The target is a bacterial amidophosphoribosyltransferase.

Target sequence: MKVNPKAITGNWDKGFALDKHTLSSVYLGDDDNGHPQFDTTRTEIGEALFQLKYREGWGNIASLGSAMANGAKAAFAKIDLIVPMPASTVRARQPVTELAIEVARQLGRPVDLGLLQKGSTPQLKNLNTREEKDAVLAGVFSIHDAGMSAGPSDILLVDDLIHTGASLHAACAALRKSGKVGRIYVAAISWR

Starting minibinder: MSEEELRALRTLAYMILSGNEEYEDHVETKIPEIIEEFGLTDEEFYKRLSYVLTEVEKERAAQ

The two are predicted to dock like this:
């Protein structure tokens, strides 16, 4: 699977995304209902993620998980525990959870699906900056570390798509409240 | 599915297919709203959304 990794920065120790989500999006005008129309091309990584999120492309977990695990091996010296970004909705299958499980399997490391939990997600549609979103997201995440080993664990936090990084920033801030959390690394499938 | 539900899913499909980053947060907000409004399970929602995405893509290819 073709990748073009980019470092992503925040309050985490190191992070990367595998590729851009979108190569191009060309405005074609509005339709009869006033909706803007675009001719959009995704990267191979972006298309695989789109299929996973919206088209039941669960078969893409193996290839996306392999690409992320290989990137993590190259970028991060030690990973003790894989943690998925929690979903905003309830689904029988969660794309990010299944990605984290596959990455953990390929790295030969445990995954903790309960460590980081998310409460009700505030409405973000009227907020345009990371600072505004950070203020609303403060306290949305909770940490449940009773099952973690006492020694600090270096965490790989797994996400699908990063734009402003506001949710990752809030999740990272929550994780740092635990004395059982060591370094925090971030891997996302794609960036916008 | 009802005409109201189909209209909501088509609007969401147009946003998803646009690739415009401006719509990303709106899409994430609309998903739980549609699920709740139309009394769908999450599984039903994603199946119907997948169908509607396919239909919108067919319409655009026919133009």
């Amino acid at each position: 699977m073709k990748v073009n990794p980019k470092a992503i920065t925040g309050n985490w120790d190191k992070g990367f995304a595998l590729d851009k989500h979108t190569l191009s999006s060309v405005y074609l005008g509005d339709d009869d209902n006033g909706h803007p129309q675009f001719d959009t091309t995704r990267t191979e990584i972006g298309e695989a993620l789109f299929q996973l999120k919206y088209r039941e492309g669960w078969g893409n977990i193996a290839s996306l998980g392999s690409a992320m695990a290989n990137g993590a091996k190259a970028a991060f010296a030690k990973i003790d525990l894989i943690v998925p970004m929690p979903a905003s909705t309830v689904r029988a299958r969660q794309p990010v959870t299944e990605l984290a499980i596959e990455v953990a399997r390929q790295l030969g490391r445990p995954v903790d699906l309960g460590l980081l939990q998310k409460g009700s997600t505030p409405q973000l549609k009227n907020l345009n900056t990371r600072e505004e979103k950070d203020a609303v997201l403060a306290g949305v995440f909770s940490i449940h570390d009773a099952g973690m080993s006492a020694g600090p664990s270096d965490i790989l936090l797994v996400d699908d798509l990063i734009h402003t990084g506001a949710s990752l920033h809030a999740a990272c801030a929550a994780l740092r409240k635990s004395g059982k959390v060591g370094r925090i690394y971030v891997a996302a499938i794609s960036w916008r | 599915m009802s005409e109201e539900e189909l209209r909501a899913l088509r609007t969401l499909a147009y946003m998803i297919l646009s690739g415009n980053e401006e719509y990303e947060d709106h899409v994430e907000t609309k998903i739980p709203e549609i699920i709740e409004e139309f009394g769908l399970t999450d599984e039903e929602f994603y199946k119907r959304l997948s169908y509607v995405l396919t239909e919108v893509e067919k319409e655009r290819a026919a133009q």

All structures and binding outcomes here are predictions, with no experimental measurements behind them.

Q: Binder Lys30, in helix 2, has no lasting contact with the target. What does K30M do?

A: Predicted binding is unchanged. Methionine makes no lasting contact either, so the starting design remains the incumbent, the best so far.

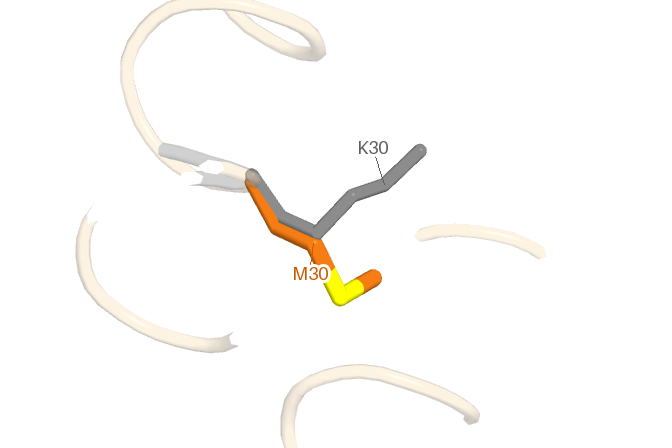
K30M, with the old side chain gray and the new one orange; target residues, otherwise blue, are too distant to appear. Here and below, any dashes link polar atoms that lie close in one sampled model; the text goes by what most predictions agree on, which may be fewer bonds.

Q: Binder Asp42, in helix 3, lies against target Val90 and Arg91 and hydrogen-bonds to the Val90 backbone. How does D42E fare?

A: It leaves predicted binding unchanged. The longer acid forms a salt bridge with target Arg91 and bonds to the Ala92 backbone instead, apparently an even trade.

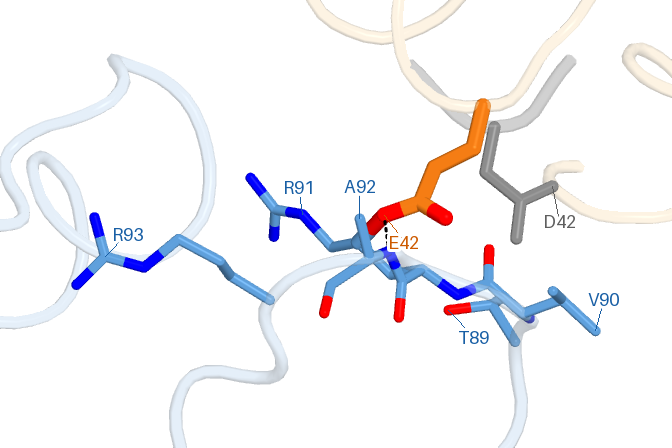
D42E beside target Val90, Arg91 and Ala92.

Q: Binder Glu24, in helix 2, touches target Leu161 and forms a salt bridge with Arg192. What follows from E24Y?

A: Predicted binding is unchanged. Tyrosine rests against target Leu161, His163 and Arg192, and its broad ring may make up for the lost charge pair.

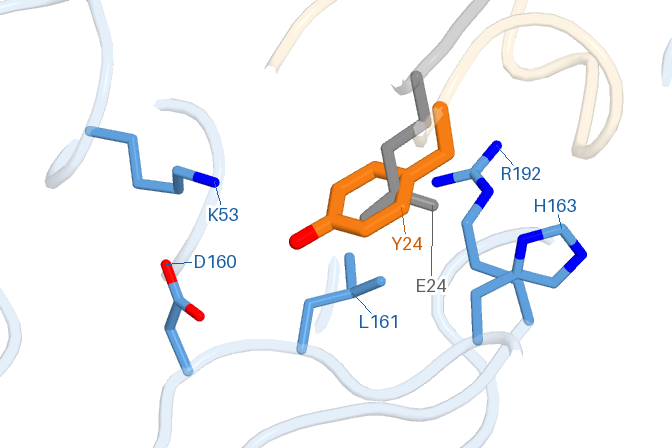
E24Y with target Leu161, His163 and Arg192.

Q: In helix 2, binder Glu21 touches target His163, and binder Asp25 pairs with target Lys133. What about E21M+D25E?

A: Again, predicted binding is unchanged. Met21 meets target His163 and Arg192, while Glu25 leaves Lys133 to hydrogen-bond with His163. Gains and losses seem to cancel.

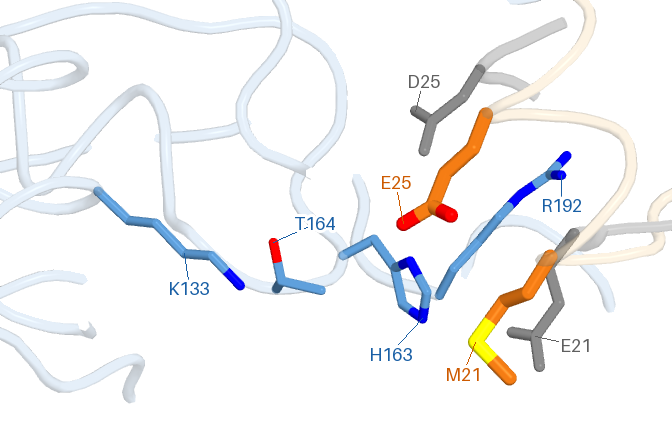
E21M+D25E near target Lys133, His163 and Arg192.

Q: Binder Glu24 pairs with target Arg192, and binder Glu57, in helix 3, with target Arg55. What does E24Q+E57T do?

A: Predicted binding is reduced, and the variant cannot be placed reliably on the target. Removing both charge pairs may be the cause, but neither mutation can be blamed individually.

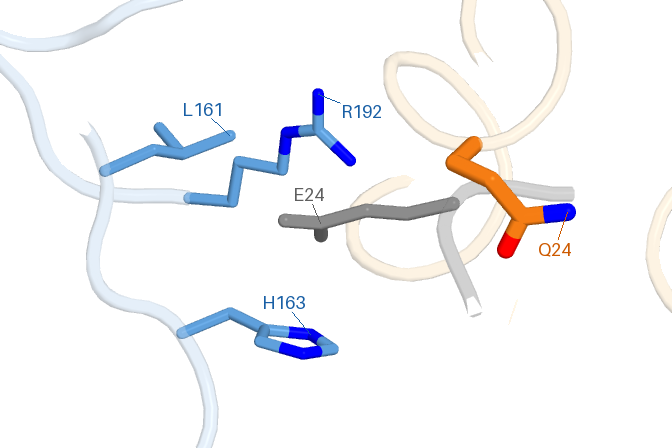
E24Q near target Leu161, His163 and Arg192.

Q: Binder Glu21 contacts target His163, while binder Glu24 contacts target Leu161 and Arg192. How does E21A+E24W compare?

A: Predicted binding is unchanged. Ala21 touches target Arg192 and bonds to His163 through its own backbone, and Trp24 lies against target His21 and Leu161. Once more, an aromatic ring seems able to replace the acid.

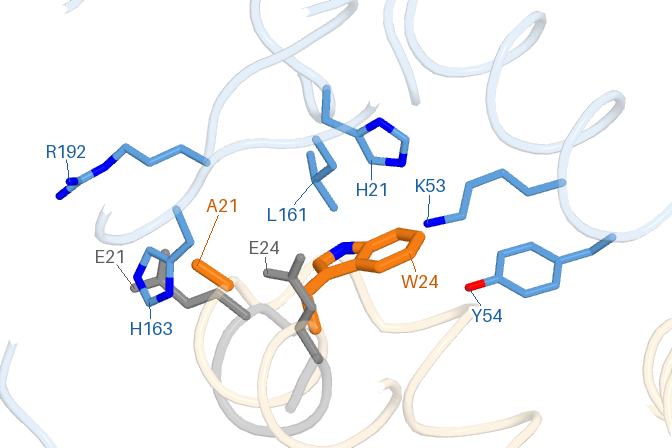
E21A+E24W with target His21, Leu161, His163 and Arg192.

Q: Binder Asp25 and Glu57 form salt bridges with target Lys133 and Arg55, respectively. What happens with D25G+E57V?

A: The variant has reduced predicted binding and no dependable docked position. Both acids are gone, and glycine may also loosen helix 2; these effects cannot be separated.

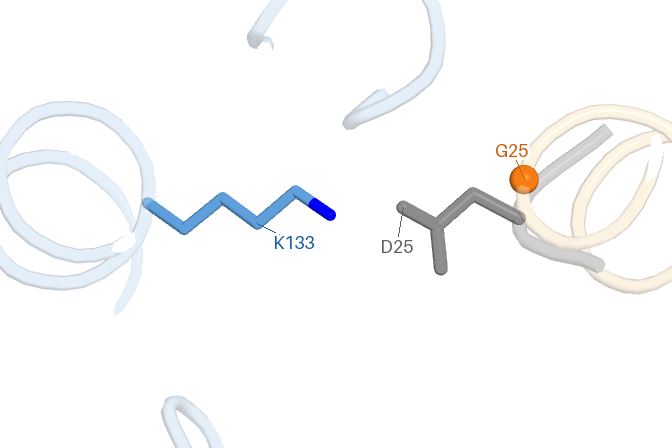
D25G, laid onto the incumbent's pose, with target Lys133.

Q: Binder Ser50, in helix 3, only grazes target Tyr54 and Arg55. What does S50D bring?

A: Predicted binding is improved, and this variant becomes the incumbent. Asp50 forms a salt bridge with target Arg55, probably the main gain, since a negative charge now complements the nearby arginine. Elsewhere, binder Asp25 engages target His163 and Arg192, and the backbone of binder Ile16 bonds to target Arg42.

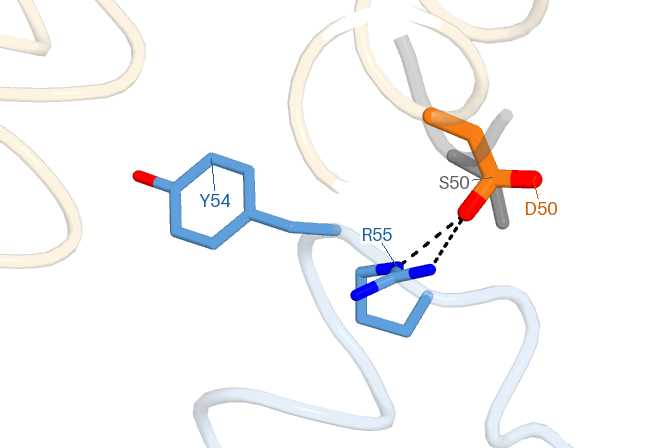
S50D beside target Tyr54 and Arg55.

Q: In helix 3 of the S50D incumbent, Tyr46 lies against target Tyr54 and Arg91, and Leu53 against target Arg55. What about Y46A+L53M?

A: Predicted binding is reduced. Met53 reaches target Tyr54 and Arg55, but Ala46 merely brushes target Glu56. The binder shifts, losing helix 1 backbone bonds to target Thr40 and Arg42. The missing ring may have braced it, though neither mutation is tested alone.

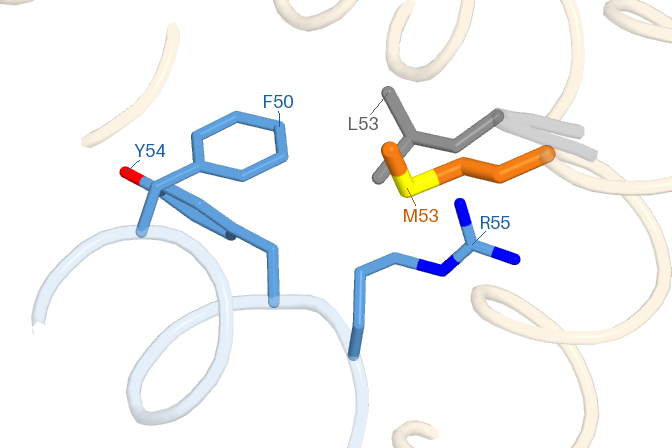
L53M with target Phe50, Tyr54 and Arg55.

Q: Binder Tyr14, in helix 1, rests against target His35. How does Y14K fare?

A: This mutation reduces predicted binding. Lysine only skims target Asp31 and Gln37, and the backbone bonds from binder Ile16 and Leu17 to target Arg42 and Thr40 disappear. A flexible chain probably seats helix 1 less well than a flat ring.

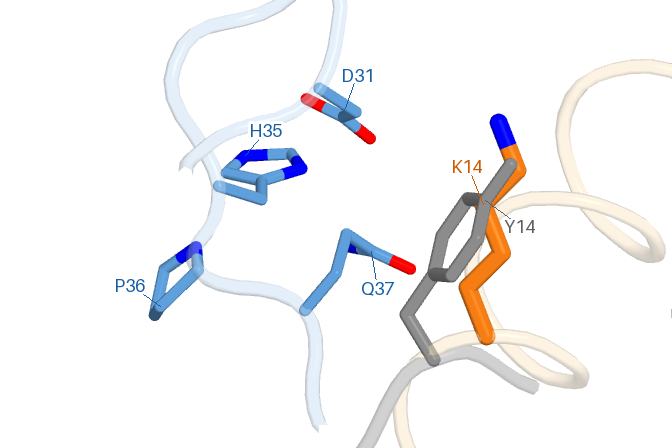
Y14K near target Asp31, His35 and Gln37.

Q: Binder Tyr14 touches target His35, while binder Ile16 nestles against target Phe50 and Tyr54 and bonds through its backbone to Arg42. What does Y14L+I16S do?

A: Predicted binding is reduced. Leu14 makes only glancing contact, and Ser16 keeps the backbone bond but loses touch with both target rings. Either loss of hydrophobic contact could be responsible.

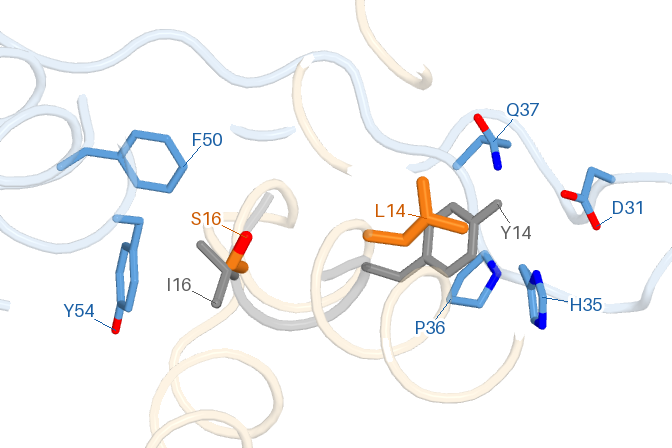
Y14L+I16S with target His35, Gln37, Phe50 and Tyr54.

Q: Binder Glu43, in helix 3, makes no persistent target contact. What follows from E43Y?

A: The result is reduced predicted binding. Tyrosine finds no lasting partner either, and neighbouring binder Asp42 gains a bond to the target Arg91 backbone. The contacts do not explain the decline.

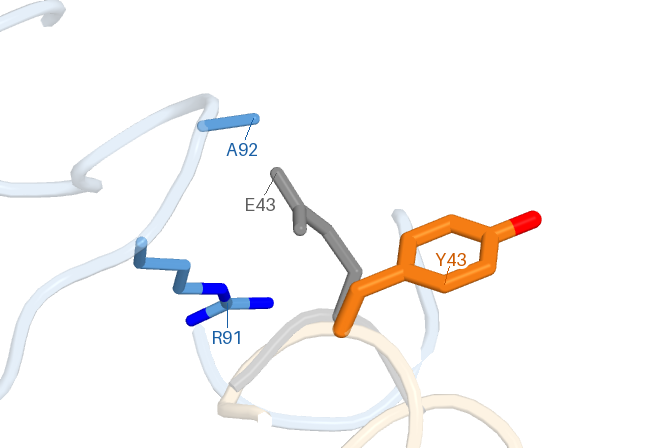
E43Y near target Arg91 and Ala92.

Q: Binder Glu43 has no regular target partner, whereas binder Glu57 pairs with target Arg55. What about E43V+E57V?

A: Predicted binding is unchanged, although neither valine holds a target contact. The Glu57 salt bridge seems dispensable here, perhaps because binder Asp50 now also pairs with that arginine.

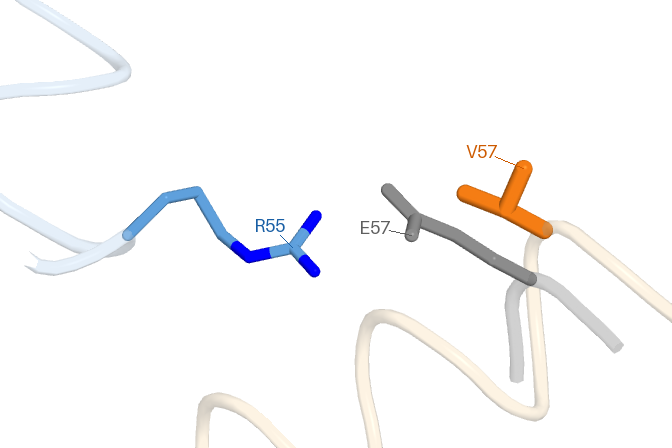
E57V beside target Arg55.

Q: Binder Thr54, in helix 3, hydrogen-bonds to target Arg55, while binder Glu43 remains unengaged. How does E43W+T54D compare?

A: Predicted binding is sharply reduced, and no trustworthy arrangement of the complex emerges. Either mutation could contribute, and there are no contacts to show why.

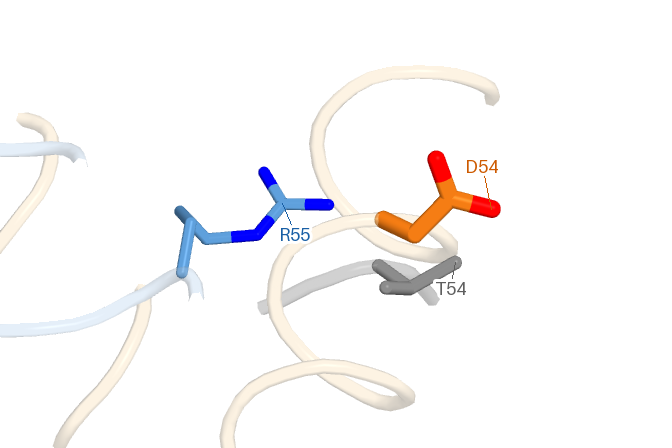
T54D beside target Arg55.

Q: Binder Asp50 forms a salt bridge with target Arg55, which binder Leu53 also touches. What does D50G+L53I do?

A: It reduces predicted binding. Gly50 scarcely reaches the target, and Ile53 contacts target Tyr54 instead of Arg55. Losing the salt bridge is a likely cause, given the earlier gain from S50D, though isoleucine may contribute.

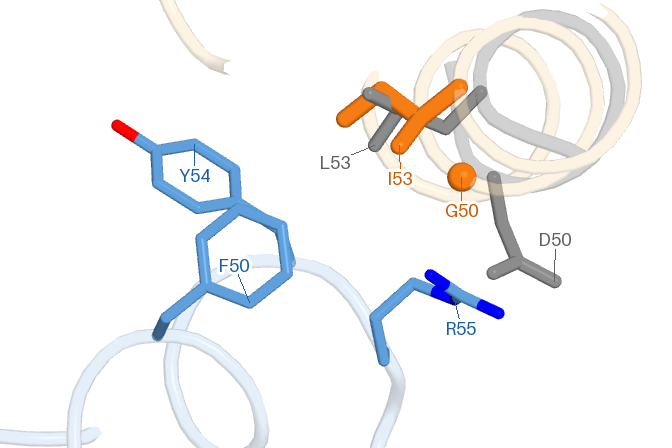
D50G+L53I with target Phe50, Tyr54 and Arg55.

Q: Binder Asp25 hydrogen-bonds to target His163 and pairs with Arg192, and binder Leu53 leans on target Arg55. What happens with D25S+L53F?

A: Predicted binding is greatly improved, making this the new incumbent, with S50D retained. Ser25 has no lasting target contact, whereas Phe53 spans target Phe50, Tyr54 and Arg55. A large ring plausibly suits this aromatic patch, although the pairing leaves each mutation's share unknown.

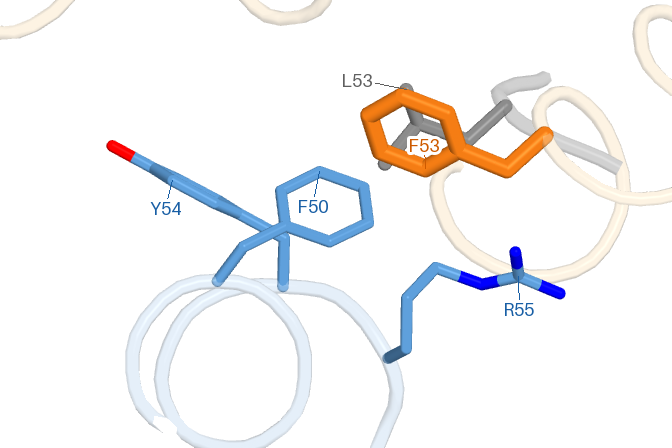
L53F with target Phe50, Tyr54 and Arg55.

Q: In this incumbent, binder Glu24 pairs with target Arg192, and binder Thr54 hydrogen-bonds to target Arg55. How does E24D+T54D fare?

A: Predicted binding is greatly reduced. Each aspartate forms a salt bridge with the respective arginine, yet binder Asn20 loses target Phe38 and binder Tyr23 loses target Pro36. The shorter acid at 24 may pull helix 2 out of place, or Asp54 may crowd negative charge between binder Asp50 and Glu57.

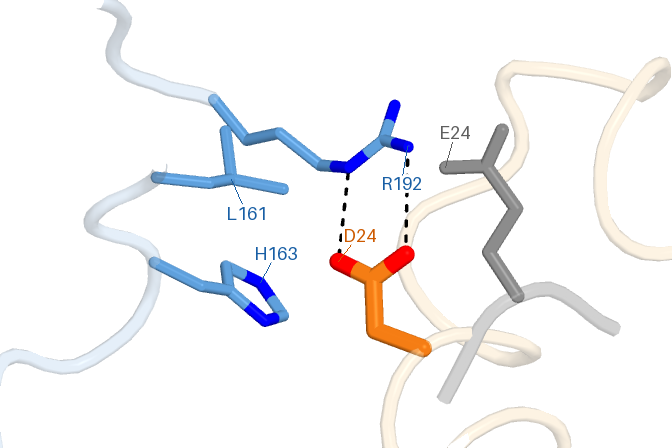
E24D with target Leu161, His163 and Arg192.

Q: Binder Glu24 pairs with target Arg192, while binder Asp42 touches target Arg91 and bonds to the Ala92 backbone. What about E24D+D42E?

A: Here predicted binding is strongly reduced. Asp24 keeps the salt bridge and Glu42 bonds to target Thr89, but binder Asn20 and Tyr23 both lose target Phe38. Because D42E alone was neutral in the starting design, suspicion falls on E24D, though the background differs.

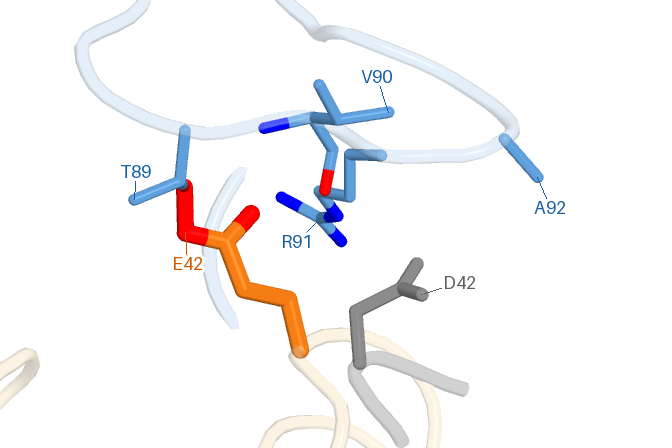
D42E with target Thr89, Arg91 and Ala92.

The best design overall carries D25S+S50D+L53F, and its predicted binding is greatly improved over the start.

Final sequence: MSEEELRALRTLAYMILSGNEEYESHVETKIPEIIEEFGLTDEEFYKRLDYVFTEVEKERAAQ

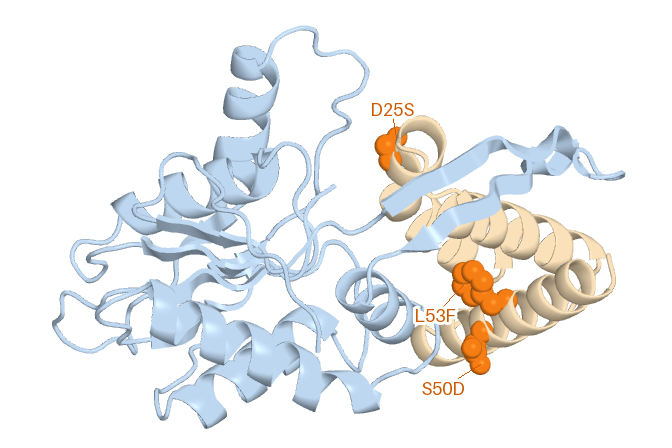
The final complex, with the target pale blue, the binder pale orange and the mutated side chains as orange spheres.

The predictions favor a binder that covers target Phe50, Tyr54 and Arg55. That means an acid at binder position 50, the only gain traced to a single mutation, and probably phenylalanine at 53, supported by hydrophobic Ile16 and Leu17. Binder Thr54 and Glu57 also engage target Arg55, though Glu57 appears replaceable once Asp50 is present.

Elsewhere, they favor a ring at binder position 14 against target His35 and Gln37, with the backbone of binder Leu17 and Ser18 bonded to target Thr40, and binder Asn20 and Tyr23 against target Phe38. Binder Asp42 and Tyr46 cover target Arg91. Binder position 24, facing target Arg192, suits glutamate and accepted large aromatics in the starting design, while position 25 needs no acid alongside Phe53.

The changes to avoid in the binder are lysine at 14 and tyrosine at 43, along with, on the evidence of paired mutations only, aspartate at 24 or 54 and small residues at 16, 46 or 50. A modelled salt bridge is not enough in itself, and the surrounding contacts appear to matter too.